# Nanobody substitutions against a Hyphomicrobiales DUF1488 domain-containing protein

Target sequence: MKLEAIETNYTDVLDGVAFSMGCAGMRVVVIVTNEALVRMGLPMEDARRDPFLKEHLPLWQEIASAKFERGNYENRGSRVRILPRDLALVQFSRAS

Starting nanobody, numbered sequentially along the chain: DVQLVESGGGLVQPGGSLRLSCAASGDISGIIGMGWYRQAPGKQRELVATIYPYDSTYYADSVKGRFTISRDNAKNTVYLQMNSLRPEDTAVYYCNALSVRPDGSIKSYWGQGTLVTVSS

Predicted starting complex, target first:
């Protein structure tokens, strides 16, 4: 099963910033975690964080899809968290 | 560090086509996205198109249907095919690479730019 892009907005949640994707008509929540954002140099108070997230939505979607295809999800497949190490899943050298 | 070298700019008539290339070299293993921005005189730089490792793409509304971004992963090169060019496409086009550094932080790298002029 693969995740699909759907119409979505970002929402601040306790452990990061969340957006939605779809799978077979079901909503899957994707959280870009605070740990990942801090590691990337974009903590909550940084004015660059939200523009960066919005500019690169397809990147977060590719990471979430890679994790989902590997079965690396939570809550019976309704939630995927993006952690610092997950950026390695979408490097050009690994994707091909 | 990542070095980016653009090529393919030039002078073209309205309705014409150009293909821009951007070759990446150096510490390229961390690249997680590449794309094109443009800046016309007196205007702010704007995003034109991006491509990500699993071929997800983004296009600005002003170029959809006319421009196509693609990549050749073996050559670490992205391309921007620009068709049906208009005078308002005149700008310096900059290649951008988004990379994860070894410490986990994110950094953007920019080429020096290639000029595209669309004029009768």
């Amino acid at each position: 099963m693969k995740l699909e892009a759907i119409e979505t907005n970002y929402t601040d949640v306790l452990d990061g910033v969340a957006f939605s994707m779809g799978c077979a008509g079901m909503r899957v929540v994707v959280i870009v975690t605070n740990e990942a954002l801090v590691r990337m140099g974009l903590p909550m108070e940084d004015a660059r964080r939200d523009p960066f997230l919005k500019e690169h939505l397809p990147l977060w979607q590719e990471i979430a899809s890679a994790k989902f295809e590997r079965g690396n999800y939570e809550n019976r497949g309704s939630r995927v968290r993006i952690l610092p190490r997950d950026l390695a899943l979408v490097q050009f050298s690994r994707a091909s | 560090d990542v070095q980016l070298v653009e090529s393919g700019g030039g002078l073209v008539q309205p309705g014409g086509s150009l293909r821009l290339s951007c070759a990446a070299s150096g510490d390229i293993s961390g690249i997680i996205g590449m794309g094109w921005y443009r800046q016309a005189p007196g205007k702010q730089r704007e995003l034109v198109a991006t491509i990500y490792p699993y071929d997800s793409t983004y296009y600005a509304d002003s170029v959809k249907g006319r421009f196509t971004i693609s990549r050749d992963n073996a050559k670490n090169t992205v391309y921007l095919q620009m068709n049906s060019l208009r005078p308002e496409d005149t700008a310096v086009y900059y290649c951008n690479a988004l990379s994860v550094r070894p410490d986990g932080s994110i950094k953007s790298y920019w080429g020096q730019g290639t000029l595209v002029t669309v004029s009768s």

All structures and binding effects here are predictions from computer-built interfaces, not measurements.

## The CDR1 and CDR2 loops

Binder Ser29, in CDR1, only grazes target Gln91 and Ser93. What does Ser29Asn do? The mutant ranks about level with the starting design, which remains the baseline. Asparagine brushes the same residues just as lightly, so this peripheral side chain probably contributes little.

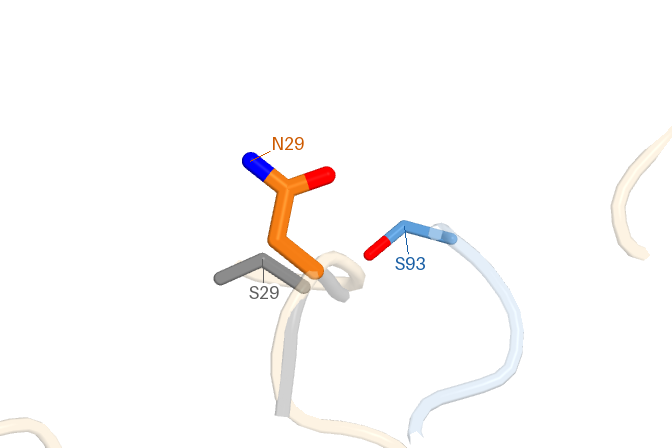
Ser29Asn near target Ser93, with the old side chain gray, the new one orange and target residues blue, as in all the close-ups. Here and below, any dashes link polar atoms that lie close in one sampled model; the text counts only contacts that most of the models share.

In CDR2, binder Tyr52 hydrogen-bonds to target His56 and packs against target Pro58 and Leu59. How does Tyr52Lys compare? It scores far below the baseline and is dropped. No reliable binding pose emerges. A flexible, charged chain is probably a poor substitute for a broad ring on this nonpolar patch.

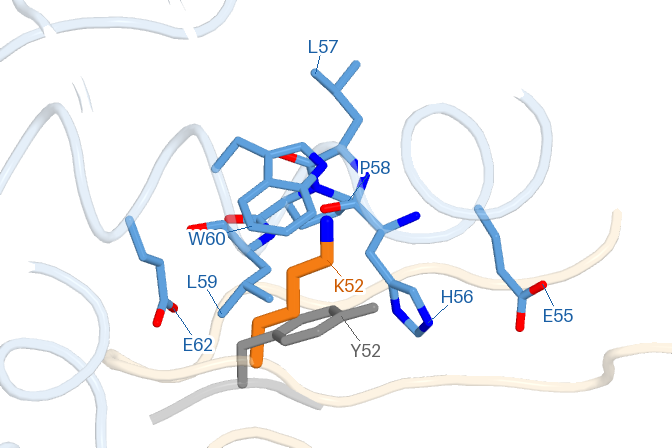
Tyr52Lys laid onto the earlier design's pose, beside target Glu55, His56, Pro58, Leu59 and Glu62.

Next to that tyrosine, binder Pro53 rests on target Val90, Gln91 and Phe92, while Asp103 in CDR3 skims target Arg39. What happens with Tyr52Phe, Pro53Thr and Asp103His together? The mutant ranks far worse, again without a dependable pose, and the baseline stands. Losing the tyrosine hydroxyl could matter, but either of the other substitutions could be responsible.

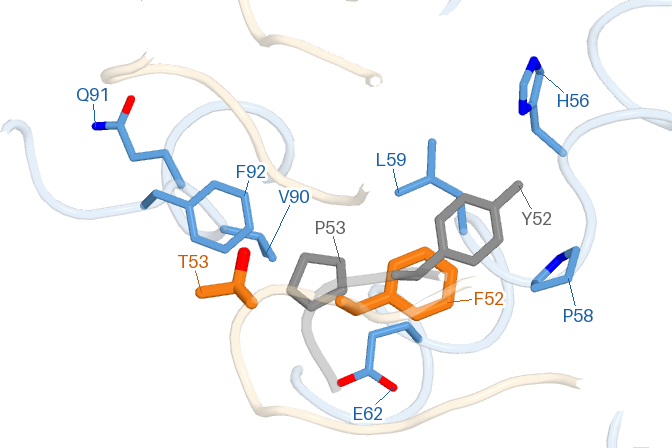
Tyr52Phe and Pro53Thr with target His56, Pro58, Leu59, Glu62 and Val90 to Phe92.

## CDR2 and the CDR3 contacts

Binder Tyr54 lies against target Glu62 and Ala95, hydrogen-bonding to Glu62 through its backbone and also to the backbone of target Leu89. In CDR3, Ile106 touches target Met40 and Phe52. With Pro53 still on the target's Val90 to Phe92 stretch, how does the combination Pro53Ala, Tyr54Gly and Ile106Val fare?

It ranks better and becomes the baseline. Ala53 keeps contact with target Val90 and Phe92, and both it and Gly54 make backbone hydrogen bonds to target Glu62. Val106 sits on target Met40 and pairs backbone to backbone with target Arg39, which also gains a bond from the backbone of binder Gly104. Some contacts go, including the bond from binder Tyr37 to target Glu55. Unlike proline, alanine has a backbone NH to offer a carboxylate, which may help, though the gain belongs to the set as a whole.

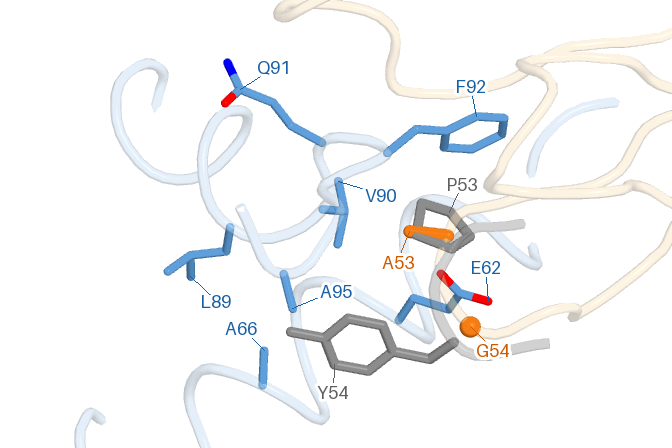
Pro53Ala and Tyr54Gly among target Glu62, Ala66, Leu89 to Phe92 and Ala95.

In this baseline, Val100 of CDR3 hardly reaches target Leu87 and Gln91. What is the effect of Val100Leu? The mutant is predicted to bind better, and Leu100 is carried forward. It packs against target Leu87 and Ala88, suggesting that the longer side chain covers nonpolar surface beyond valine's reach. The bond from binder Tyr52 to target His56 disappears, so that bond seems dispensable.

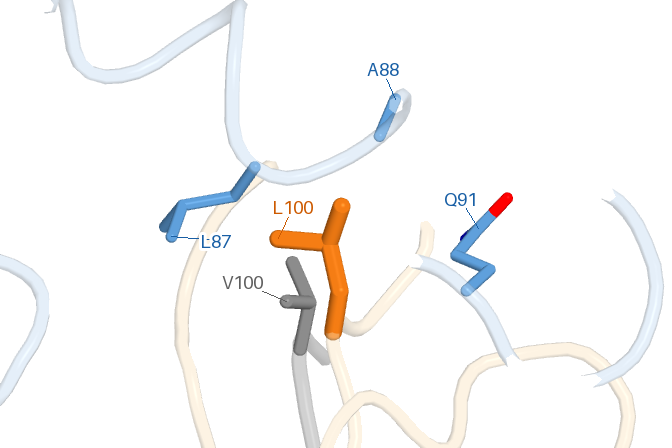
Val100Leu beside target Leu87, Ala88 and Gln91.

Binder Tyr52 now bonds to the backbone of target Glu55 while covering target Pro58 and Leu59. Gly33 in CDR1 has only a passing contact with target Phe92, and Leu100 lies on target Leu87 and Ala88. Where do Gly33Met, Tyr52Leu and Leu100Ile place the design? Far below the baseline, with no trustworthy pose, so none is kept. Added bulk at 33, the missing ring at 52 and altered branching at 100 are all possible causes that this mutant cannot separate.

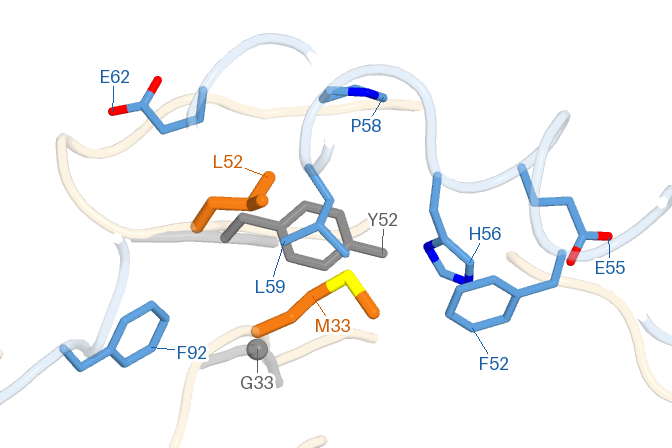
Tyr52Leu and Gly33Met with target Phe52, Glu55, His56, Pro58, Leu59, Glu62 and Phe92.

Binder Val106 packs against target Arg39 and Met40. What does the reversion Val106Ile do on its own? It is predicted to bind far worse, and valine stays. Isoleucine touches target Met40 and Leu87, but its Arg39 contact goes, as does the backbone bond from binder Gly104 to that arginine. The extra carbon may push CDR3 out of position, consistent with that bond first appearing when valine came in.

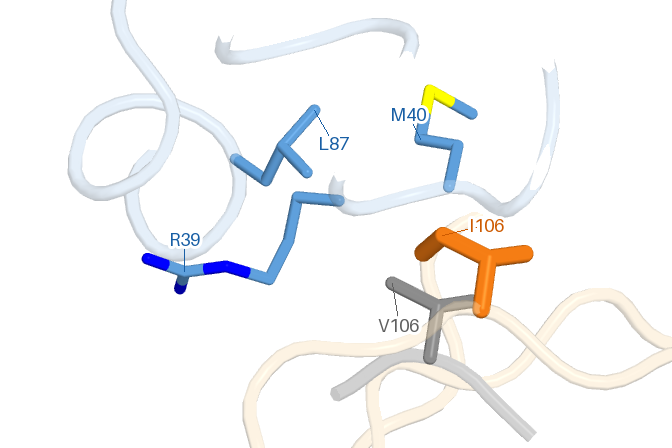
Val106Ile with target Arg39, Met40 and Leu87.

Elsewhere in CDR3, Pro102 and Ser108 have no lasting contact with the target, and Ser105 just brushes target Arg39. How do Pro102Glu, Ser105Ile and Ser108Asn affect the ranking? It is essentially unchanged, and the baseline is retained. The new residues engage the target no more than the old ones, which probably explains why such different chemistry is tolerated.

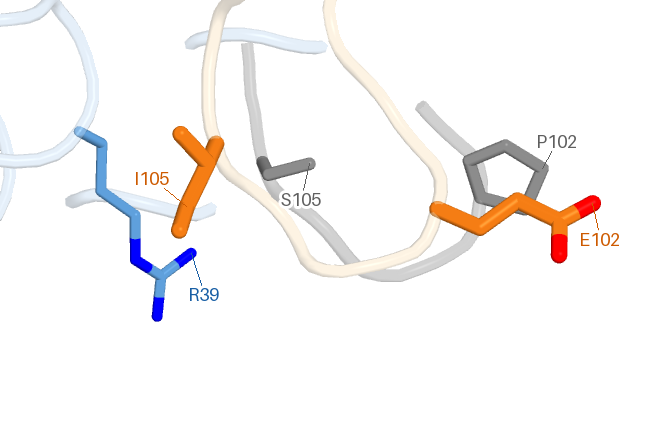
Ser105Ile and Pro102Glu, shown with target Arg39.

Binder Leu100 spans target Leu87 and Ala88. What follows from Leu100Ala? The mutant scores below the baseline and is set aside. Alanine still touches target Leu87 but misses Ala88. Since valine also ranks below leucine here, reach across this hydrophobic patch appears to count.

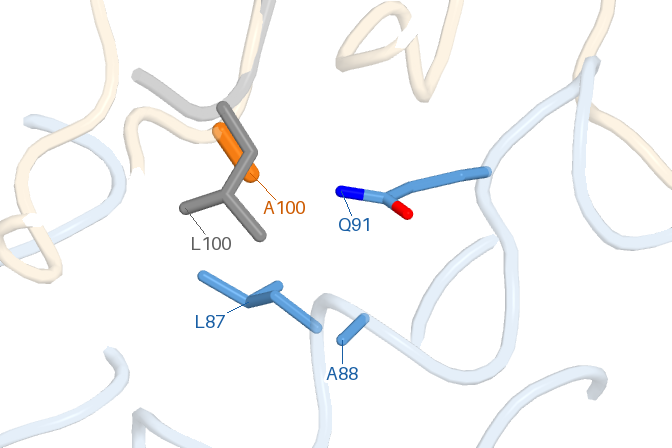
Leu100Ala beside target Leu87, Ala88 and Gln91.

## Around the target's Lys54 to Glu69 stretch and its neighbors

Tyr58, in the binder's CDR2, leans on target Lys54 and Glu55. What does removing its hydroxyl with Tyr58Phe do? The two designs rank about the same, and the baseline keeps tyrosine. Phenylalanine makes the same contacts, so the ring seems sufficient for this packing.

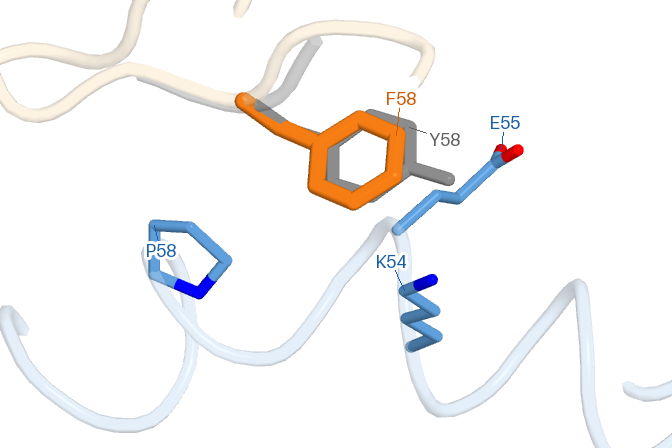
Tyr58Phe with target Lys54, Glu55 and Pro58.

Ile32 in CDR1 nestles against target Met40, Val90 and Gln91. In CDR3, the Gly104 backbone bonds to target Arg39, which binder Ser105 lightly touches. How does a mutant with Ile32Pro, Gly104Ala and Ser105Gly compare?

It ranks far worse and is discarded. Pro32 contacts target Leu59 instead, Ala104 has no steady partner, and Gly105 only skims target Arg39 and Met40. Hydrogen bonds appear elsewhere, but the backbone bonds from binder Ser29 to target Ser93 and from binder Ala53 to target Glu62 are lost. Both loops may be disturbed, and no single substitution can be blamed.

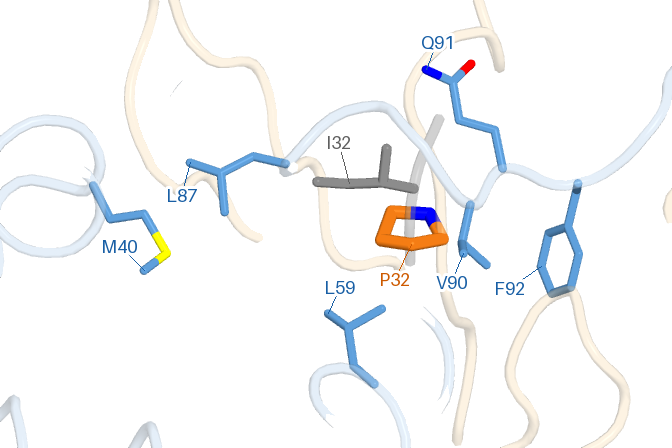
Ile32Pro among target Met40, Leu59, Leu87 and Val90 to Phe92.

Binder Tyr52 lies along target Glu55, Pro58 and Leu59, while Gly104 and Ser105 sit by target Arg39. What comes of Tyr52Ile, Gly104Asp and Ser105Tyr? The mutant scores far below the baseline, which is unchanged. Ile52 packs on target Pro58, Leu59 and Glu62 without a hydrogen bond; Asp104 keeps the backbone bond to target Arg39, and Tyr105 leans on that arginine. Binder Ala53 and Gly54, however, lose their bonds to target Glu62, and Ala53 leaves target Phe92. An unseated CDR2 is a plausible cause, though the substitutions are not tested apart here.

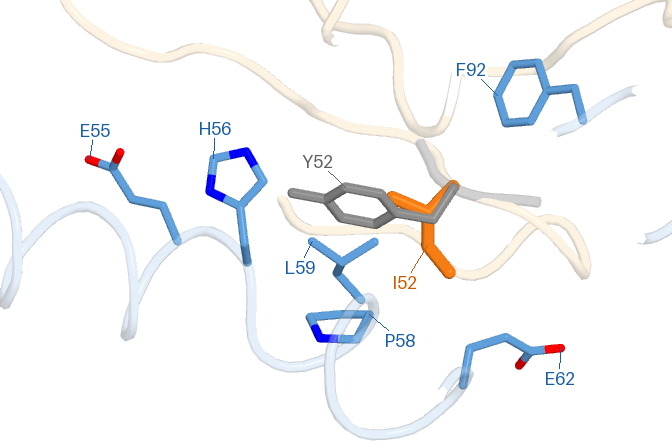
Tyr52Ile with target Glu55, His56, Pro58, Leu59, Glu62 and Phe92.

Binder Ser56, in CDR2, packs against target Glu62 and hydrogen-bonds to it through both backbone and side chain. How does Ser56Ala fare? It is predicted to bind worse, so serine stays. Alanine still touches the glutamate but no longer bonds to it. The backbone bonds from binder Ala53 and Gly54 vanish too, along with Ala53's contact with target Phe92. The hydroxyl probably helps hold the whole turn around the carboxylate.

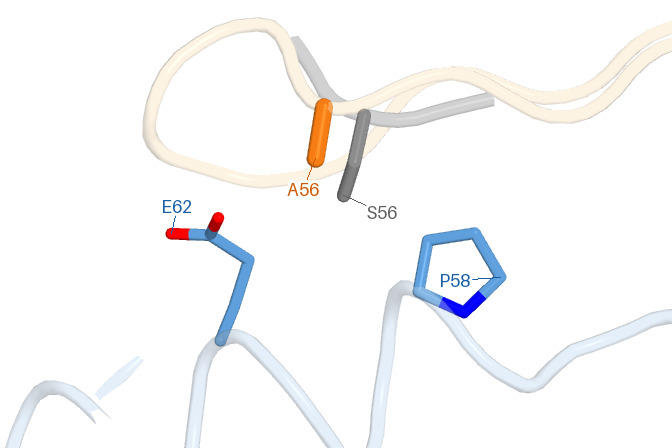
Ser56Ala beside target Pro58 and Glu62.

Binder Gly54 meets target Glu62 only through a backbone hydrogen bond. What does Gly54Arg change? The mutant scores above the baseline and replaces it. Arginine preserves that bond, lies along target Glu62 and Ala66, and forms a salt bridge with target Glu69. Its long stem and positive tip appear well matched to this acidic helix face.

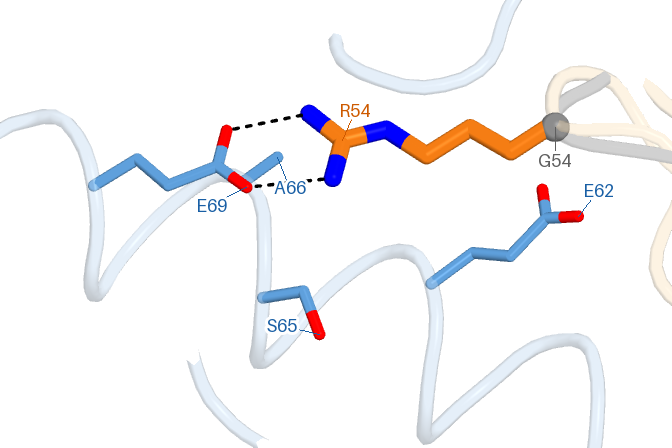
Gly54Arg with target Glu62, Ser65, Ala66 and Glu69.

Nearby, binder Tyr52 still covers target Pro58 and Leu59 and bonds to the target's Glu55 backbone. What happens with Tyr52Arg? The mutant ranks far worse and is not kept. The nanobody is modelled in a different pose, with Arg52 merely grazing target Leu14. As with lysine, a long charged chain seems unable to replace the ring that seats CDR2.

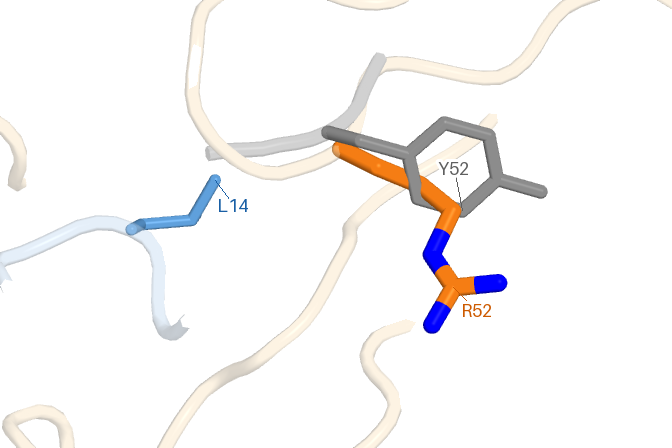
Tyr52Arg near target Leu14, with the old binder laid onto the new pose.

Binder Arg54 runs past target Glu62 and Ala66 to pair with Glu69. How does Arg54Asn compare? Predicted binding is far worse, and arginine is retained. Asparagine keeps the backbone bond and packing at target Glu62 but reaches neither Ala66 nor Glu69. Binder Ser56 also loses its backbone bond and packing there. Losing the salt bridge and loosening the turn probably both contribute.

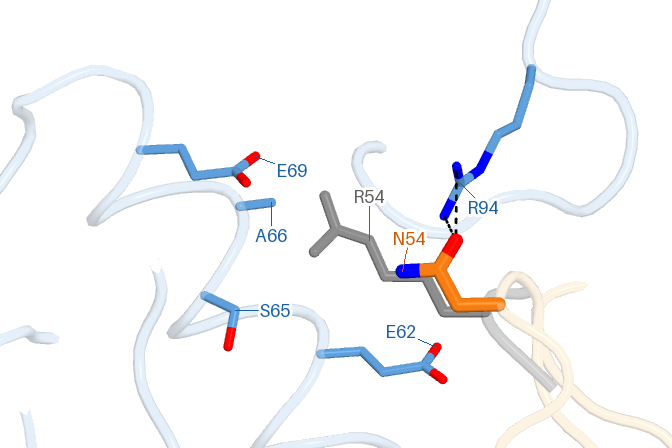
Arg54Asn with target Glu62, Ser65, Ala66, Glu69 and Arg94.

## The target's Arg39 and Met40

The backbone of binder Gly104 hydrogen-bonds to target Arg39. What does Gly104Asp do alone? It scores below the baseline, so glycine remains. Aspartate trades that bond for a salt bridge with the arginine, and binder Val106 gains a backbone bond to it. Elsewhere, binder Ile32 leaves target Met40, and binder Tyr58 and Asp61 lose their packing and salt bridge, respectively, with target Lys54. The new charge pair may come at the price of a shifted fit across the interface.

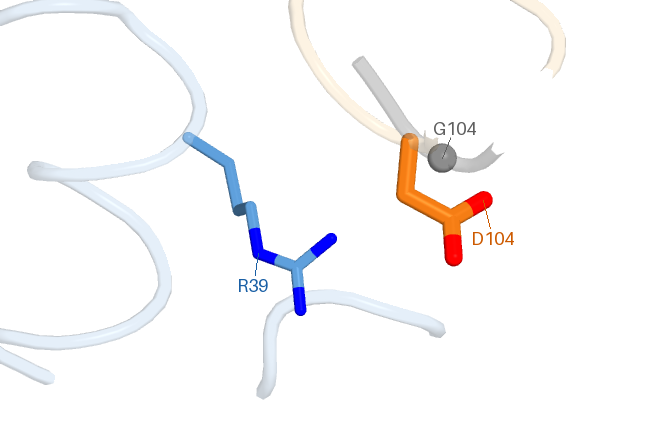
Gly104Asp beside target Arg39.

Binder Ile32 fits against target Met40, Val90 and Gln91. What is the result of Ile32Gln? The mutant ranks worse, leaving the baseline in place. Glutamine instead touches target Leu59 and bonds to the backbone of target Leu87, while binder Tyr58 loses its packing on target Lys54 and Glu55. Hydrogen bonds are gained, but apparently do not make up for the hydrophobic fit of isoleucine.

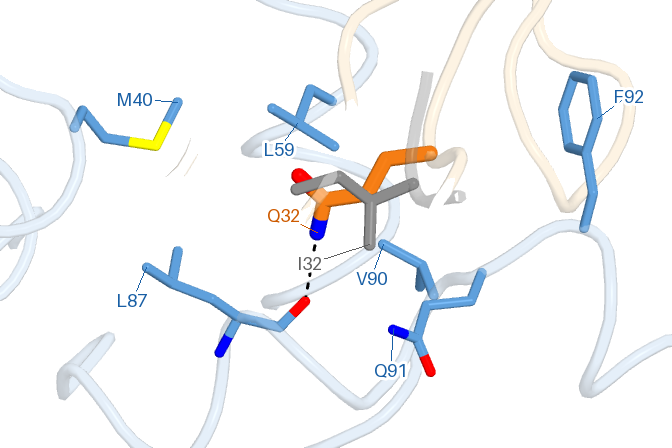
Ile32Gln among target Met40, Leu59, Leu87 and Val90 to Phe92.

## What the target wants from a binder

The best design overall carries Pro53Ala, Tyr54Arg, Val100Leu and Ile106Val relative to the start. It ranks far better than the starting nanobody, and its interface is predicted with confidence.

Final sequence: DVQLVESGGGLVQPGGSLRLSCAASGDISGIIGMGWYRQAPGKQRELVATIYARDSTYYADSVKGRFTISRDNAKNTVYLQMNSLRPEDTAVYYCNALSLRPDGSVKSYWGQGTLVTVSS

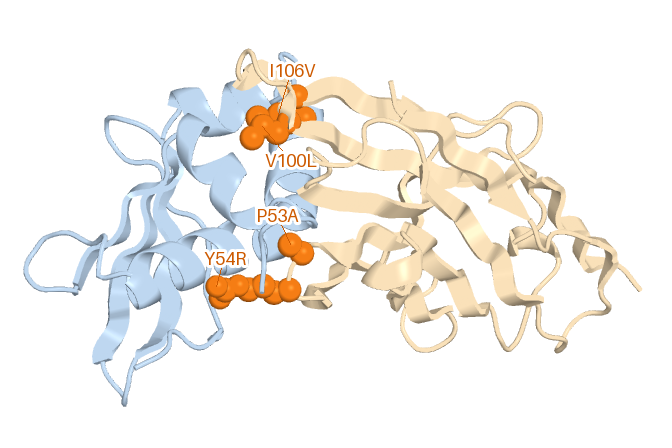
The final complex, with the target pale blue, the binder pale orange and the side chains that differ from the start as orange spheres.

The predictions favor a CDR2 turn wrapped around target Glu62, with backbone hydrogen bonds from binder positions 53, 54 and 56 and a serine hydroxyl at 56. Position 54 does best with arginine, long enough to reach target Glu69. Tyrosine is preferred at binder position 52, over target Pro58 and Leu59: every mutant replacing it ranks far worse, though only lysine and arginine are tested alone. At binder position 58, either tyrosine or phenylalanine serves.

The nonpolar contacts favor carefully sized side chains: isoleucine at binder position 32 against target Met40 and Val90, leucine at 100 across target Leu87 and Ala88, and valine at 106, with Gly104 nearby, against target Arg39 and Met40. Binder Ile31, Met34 and Arg71 also pack on target Phe92, although no mutant tests them. The peripheral binder positions 29, 102, 105 and 108 appear more tolerant.

The predictions argue against a positive charge at binder position 52, asparagine at 54, losing the hydroxyl at 56, glutamine at 32, a shorter side chain at 100, extra bulk at 106 and aspartate at 104. A new hydrogen bond or salt bridge seems to pay only when the surrounding contacts survive it.